Scientist: How does an antibody grip a site where greasy side chains lie among charged groups and exposed backbone? It has to cover the former without leaving the latter short of partners. The target is an anti-sigma factor antagonist from Actinomycetes, and the binder is an Fv.

Target: MSELTDPVIDPPGSLSIERADRSPAAVLALNGDLDLGTAPKLTAAVAETVAGKPPVLVLDLTGVDFLASAGLTVLLAACREAPEGTQVRIVASGRATLRPIQLTGLEQSLPLYRTLDEALAAE

Starting design: VH: EVQLVQSGAEVKKPGSSVKVSCKASGYTFNYFDISWVRQAPGQGLEWMGEIITIIGKAYYAQKFQGRVTITADESTSTAYMELSSLRSEDTAVYYCARAPYFGTILDYWGQGTLVTVSS VL: NFMLTQPHSVSESPGKTVTISCTRSSGDIDDYLVQWYQQRPGSAPTTVIYRDSYRMSGVPDRFSGSIDSSSNSASLTISGLKTEDEADYYCQSFDDSLIEAVFGGGTKLTVL

Predicted structure:
């Protein structure tokens, strides 16, 4: 059985992504786990959203309960691969999200804000 | 399938260095970190450090700070652990393990590499 | 920094239930994830429980993990013991002040 399903870590995580327009920002609010199994859903949502060329894309992690290394990789990719004219901002404030980012030292690599309002007000 | 295949056993003299490799396959290398854990004969597991593969930054247990260097090469999907200034008490099996979450979870383990330090 | 204390050994008969404790000496065990590893003689460790209570793929549901906040401890419970469960078991958690993983001392389970 296990030899036939030799996947990465297996726990079923779930992620829902709610989209909102908060002109000039497009907001993706994430809820649940951001791990290997759910990271592709975020990648697809980011790709679809940036196709509309919003000046700002906010990834709101307030509802994320578990942020694995695969999730951090997708967040970095979103920031590094954003098209010209789109600025990415990331909202992370809780122990489940900000803490892993701080412990890995990625807070210097990610454009972090404590709240959605702060991310929307930034220039 | 996920595999972590380590380099072969080594016999070293006190004061020298050893570098153990860990080749990963069956997954996207930069989506996971790599931890190193050792086990002296008849002893428990001891965490040495972990590399965050996407940025190439490593953290080390305080006990090994200054003697251990952990690196990774994304192009070959290989992590390395180098331990310098070897002593007889460094005789152990050295494991690499895949970490889906920094510092916390190890889901797949390499087969282990015996390093023997003797004169 | 902290220690994770496990009993040195436990034993029990086939078909019975055993619980292996893992007590955290400082800091709140609820604030960190606990993993459990099984190591049979001569083999690499394998992961049986992660994130306190989740079983790795292929691990029987007679293995369960739990947290007791009042005693600041984690437990691995194995019901319906089988002779193949005879192994060393390690708990593991994280020390975010030193930024390092910490293993318990290990527990030898004997199935008699």

Colleague: The Fv spans target I9, L36, F66 and the helices around S69 and L103. Numbering runs sequentially along each chain, not by an antibody scheme. All structures and binding effects here are computed, not measured.

Scientist: The first step is VL I99F, in CDR-L3, where isoleucine grazes target L103. Is the variant predicted to bind worse than the start?

Colleague: Yes, far worse, so the start remains our baseline, the best design so far. No reliable pose emerges, so it is only a guess that a rigid ring fits poorly here.

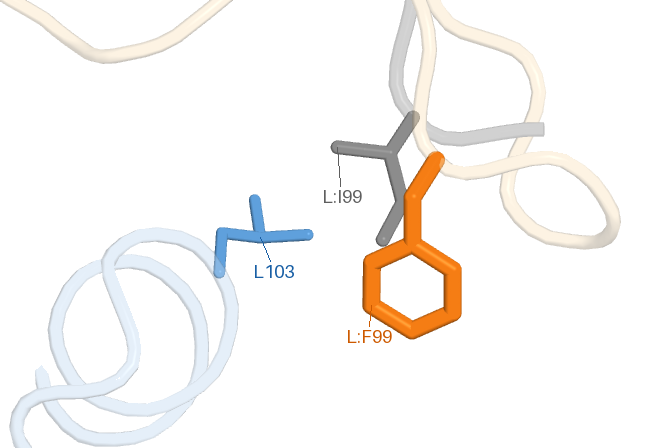
VL I99F beside target L103, with the old side chain gray, the new one orange and the target blue. Throughout, dashed lines are the polar contacts of just the one model drawn; the text follows the consensus of the predictions, so the two can differ.

Scientist: VH F32M changes a CDR-H1 ring resting on target L36. What happens to predicted affinity?

Colleague: It rises, and the edit joins the baseline. Methionine also lies against L36, and its flexible chain may fit that hydrophobic surface more comfortably.

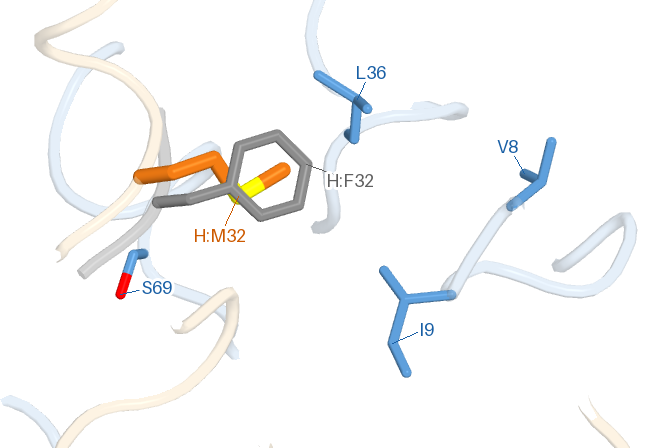
VH F32M with target V8, I9, L36 and S69.

Scientist: VL R51, in CDR-L2, forms a salt bridge with target D33 and leans on target F66. Would R51E improve, impair or maintain binding?

Colleague: It is predicted to impair it severely, and we drop it. The pose is uncertain, but a carboxylate facing that aspartate would probably turn attraction into repulsion.

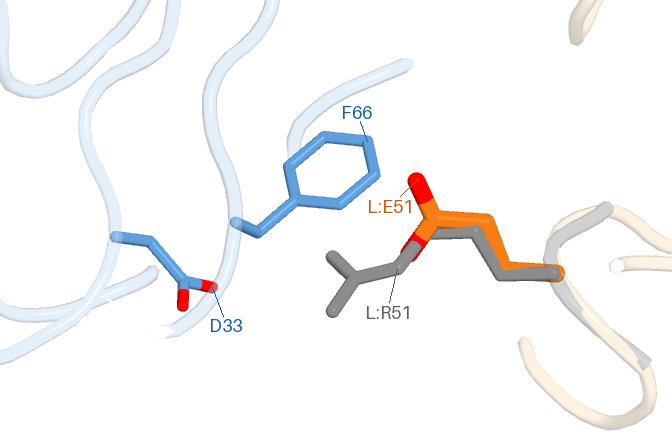
VL R51E laid onto the earlier pose, with target D33 and F66.

Scientist: This step combines VH I105W and D107L in CDR-H3 with VL Y54M in CDR-L2. The old residues meet target F66, I9 and, faintly, P11, respectively. Is predicted binding preserved, improved or reduced?

Colleague: Greatly reduced, so none is kept. Tryptophan still meets F66, leucine only brushes I9, and methionine finds no lasting contact. This step alone cannot assign the blame.

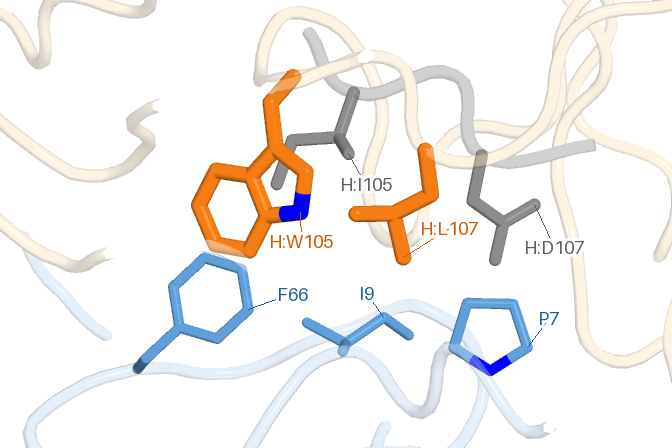
VH I105W and D107L with target P7, I9 and F66.

Scientist: Now take VH N30R, VH Y31F and VL S57T. In CDR-H1, N30 hydrogen-bonds through its backbone to target T73, while Y31 covers target L36, A70 and T73 and bonds to A70, backbone to backbone. VL S57 has no steady partner. The predicted effect?

Colleague: None, roughly, and the baseline stands. Phenylalanine covers the same residues, arginine skims T73 and threonine skims target D10. Both hydrogen bonds drop out, while VH I54 gains contact with T73. The tyrosine hydroxyl seems dispensable, though the edits could offset one another.

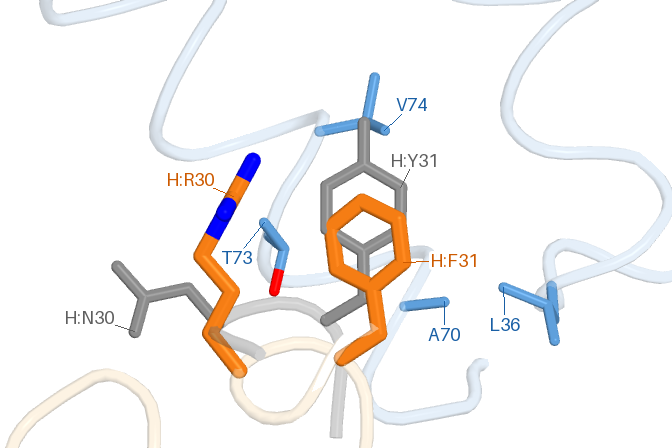
VH Y31F and N30R with target L36, A70, T73 and V74.

Scientist: Next come VH K57R, VH F102P and VL Y32N. The CDR-H2 lysine grazes target T104 and G105, the CDR-H3 phenylalanine rests on T104, and the CDR-L1 tyrosine grazes target R95. Is predicted binding worse than the baseline's?

Colleague: No, it is better, and all three carry forward. Proline sits against target P100 and T104, arginine brushes G105, and asparagine brushes target R95 and R99. VH Y101 also gains a hydrogen bond to target R99. Proline may brace the loop in a useful shape, but this step doesn't separate the edits.

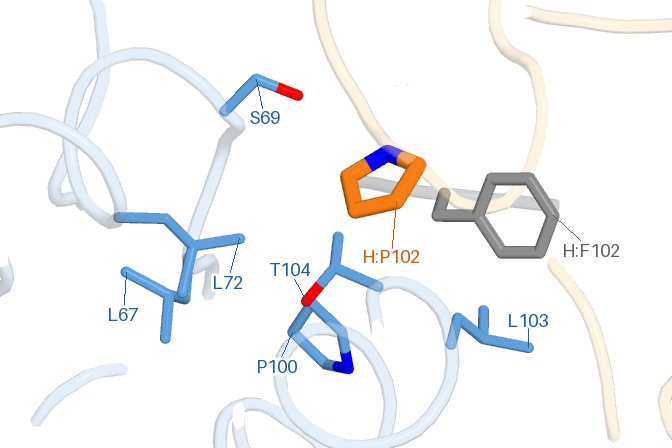
VH F102P with target S69, P100, L103 and T104.

Scientist: In this baseline, VL Y54 lies against target P12. How does predicted affinity change with Y54I?

Colleague: It falls, so tyrosine stays. Isoleucine leaves P12 and only just reaches target D10. Aromatic rings stack well on proline, which a short, branched side chain probably cannot imitate.

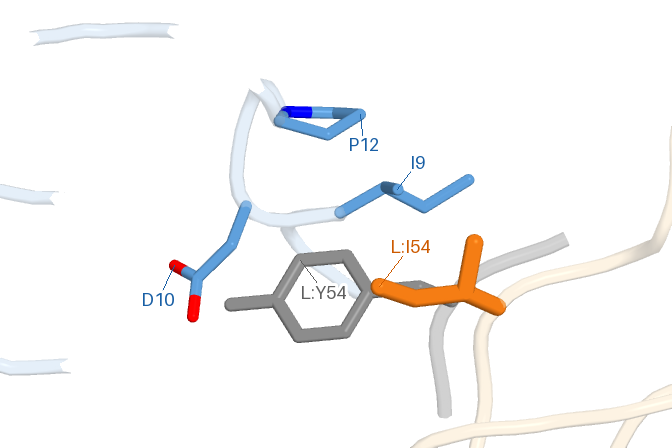
VL Y54I with target I9, D10 and P12.

Scientist: VH Y101, in CDR-H3, contacts target F66, L67 and P100, besides bonding to target R99. What is your estimate for Y101S?

Colleague: It is expected to impair binding, and is not kept. Serine touches target F66 and A68 but gives up the other partners, and VH P100 loses a hydrogen bond to target S69. New contacts from VH R57 and P102 apparently cannot make up for the ring.

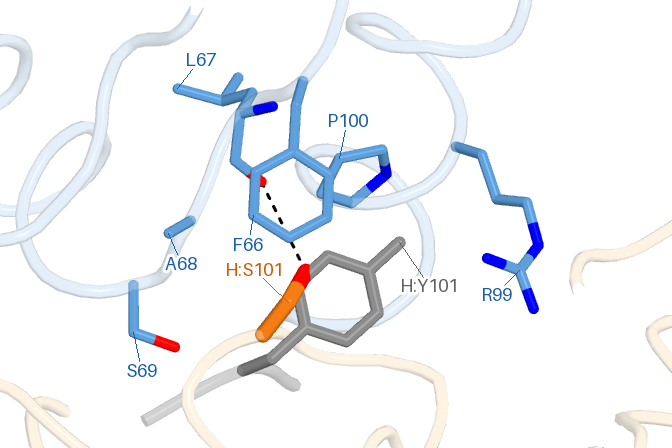
VH Y101S with target F66, L67, A68, R99 and P100.

Scientist: VL R51K puts lysine in place of the arginine that pairs with target D33 and touches target F66. Is modelled binding preserved, improved or reduced?

Colleague: Sharply reduced, so arginine remains. Lysine still reaches F66, but the salt bridge goes, as does the contact between VL Y54 and target P12. With glutamate also faring badly, the position seems to need arginine's reach and flat, charged head. Positive charge alone is not enough.

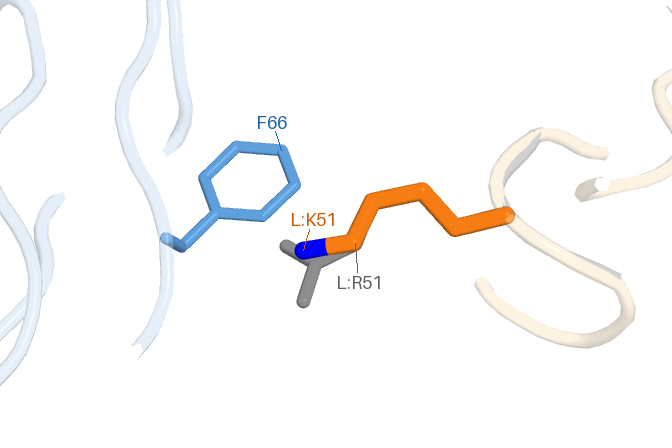
VL R51K beside target F66, with the old binder laid onto the new pose.

Scientist: VH P102F puts phenylalanine back where proline meets target P100 and T104. A verdict on the predicted consequence?

Colleague: Decline, so proline stays. Phenylalanine settles on target L103, and VL F94 loses its contact there. Because VH K57R and VL Y32N are still present, this reversal shows that proline itself helps, perhaps by fitting without displacing a neighbor.

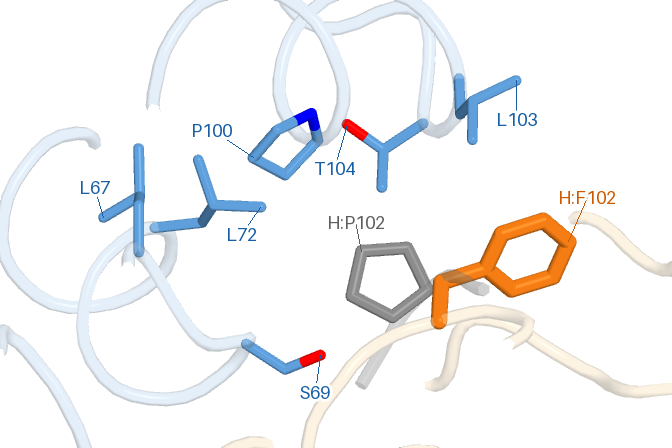
VH P102F with target P100, L103 and T104.

Scientist: VL I99R changes the isoleucine at the edge of target L103. Does the variant have worse predicted binding?

Colleague: No, better, and it becomes the baseline. Arginine lies along L103 and hydrogen-bonds to its backbone. VH P102 now meets L103 too, while VH Y101 trades target L67 and R99 for I9. Since phenylalanine fares so poorly here, the benefit probably comes from a flexible chain with a donor at its tip, rather than from bulk.

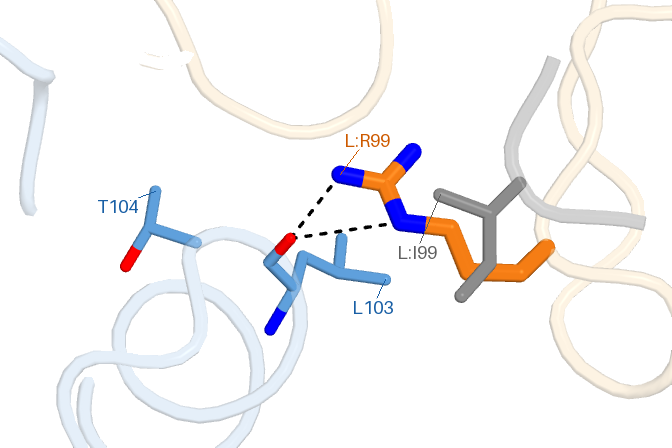
VL I99R with target L103 and T104.

Scientist: VH Y31M replaces the tyrosine that covers target L36, A70 and T73. Where does predicted affinity go?

Colleague: It holds about steady, and the baseline is unchanged. Methionine loses L36 but keeps A70, T73 and the backbone bond to A70. Together with the earlier phenylalanine variant, this suggests that several large, mostly nonpolar side chains will serve.

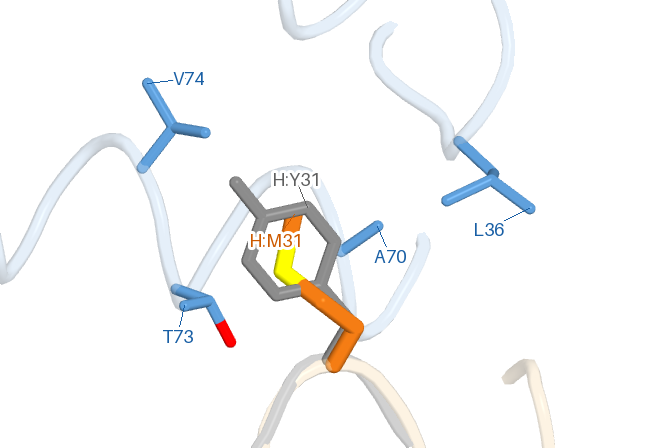
VH Y31M with target L36, A70, T73 and V74.

Scientist: VH Y101 now rests on target I9, F66 and A68. Should Y101G improve, impair or maintain binding?

Colleague: The prediction is that it impairs it, so we set it aside. Glycine scarcely reaches target A68 and S69, the pose shifts, and both VH P100 and VL Y50 lose target I9. As with serine, removing the ring seems to unsettle neighboring contacts.

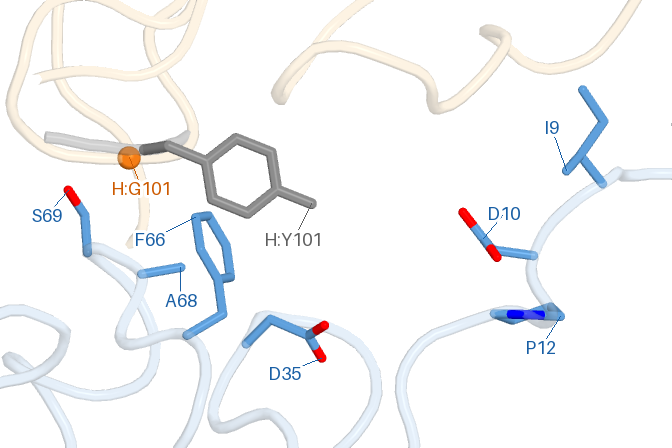
VH Y101G with target I9, F66, A68 and S69.

Scientist: What about VH D107L alone, where aspartate sits against target I9? Is computed binding preserved, improved or reduced?

Colleague: Heavily reduced, and aspartate stays. Leucine still meets I9, but CDR-H1 loses its hydrogen bonds to target T73 and A70, and VH M32 leaves target L36. The local contact doesn't explain this, though aspartate may help organize the loops. The edit could also account for some of the earlier triple variant's loss.

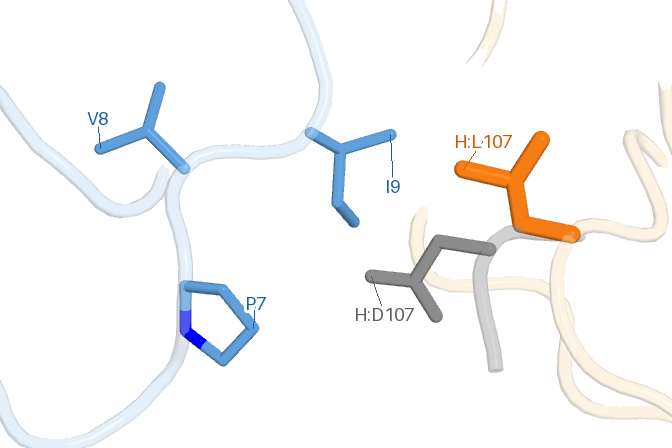
VH D107L with target P7, V8 and I9.

Scientist: VH P102 now nestles among target A68, S69, P100, L103 and T104. How would you sum up the prediction for P102K?

Colleague: Decline, and a large one, so proline remains. Lysine keeps much of the packing and hydrogen-bonds to S69, but VH D33 loses its own bond to that serine. Burying a charge may be costly, and both lysine and phenylalanine lack proline's backbone restraint.

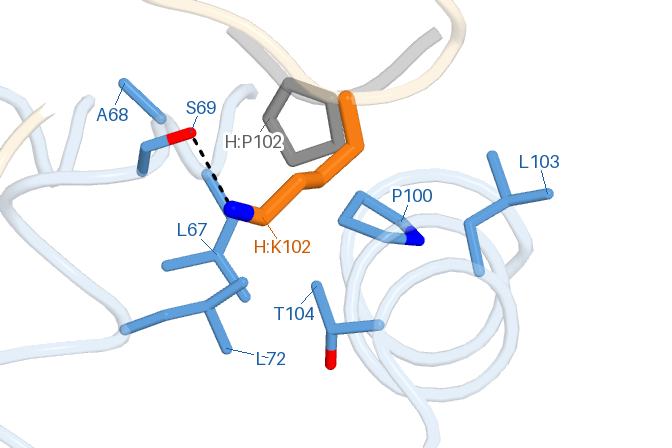
VH P102K with target S69, L72, P100, L103 and T104.

Scientist: Which design ranks best overall?

Colleague: The one carrying VH F32M, K57R and F102P with VL Y32N and I99R. Its predicted binding is far better than the start's, and its interface is modelled with confidence. VH K57R and VL Y32N are never assessed alone, so their contributions are unknown.

Final design: VH: EVQLVQSGAEVKKPGSSVKVSCKASGYTFNYMDISWVRQAPGQGLEWMGEIITIIGRAYYAQKFQGRVTITADESTSTAYMELSSLRSEDTAVYYCARAPYPGTILDYWGQGTLVTVSS VL: NFMLTQPHSVSESPGKTVTISCTRSSGDIDDNLVQWYQQRPGSAPTTVIYRDSYRMSGVPDRFSGSIDSSSNSASLTISGLKTEDEADYYCQSFDDSLREAVFGGGTKLTVL

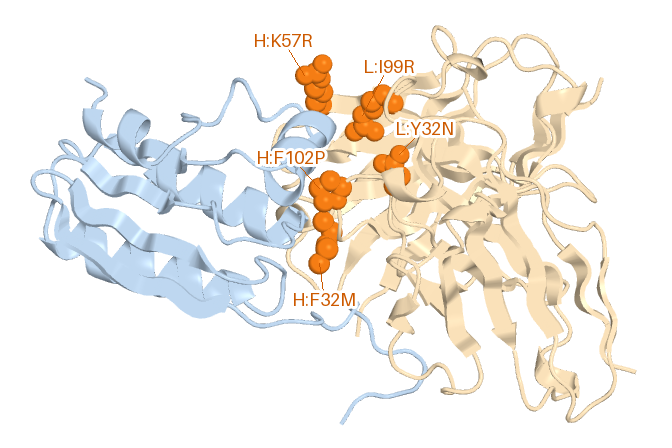
The whole final complex, with the target pale blue, the binder pale orange and side chains that differ from the start as orange spheres.

Scientist: So what does this target want from a binder?

Colleague: The predictions favor a CDR-H3 with tyrosine at VH 101 against target I9 and F66, proline at VH 102 between the target helices, and aspartate over leucine at VH 107. Around it, they favor methionine at VH 32 on target L36, tyrosine at VL 54 on target P12, and arginine at VL 99 to reach the backbone of target L103. They strongly prefer arginine at VL 51, beside target F66, although its salt bridge is absent from the final model. VH 31 is more forgiving.

They disfavor shrinking VH 101, putting lysine or phenylalanine at VH 102, and placing phenylalanine at VL 99. They also warn against two tempting assumptions: that lysine can stand in for arginine, and that a residue touching a hydrophobic patch should itself be hydrophobic.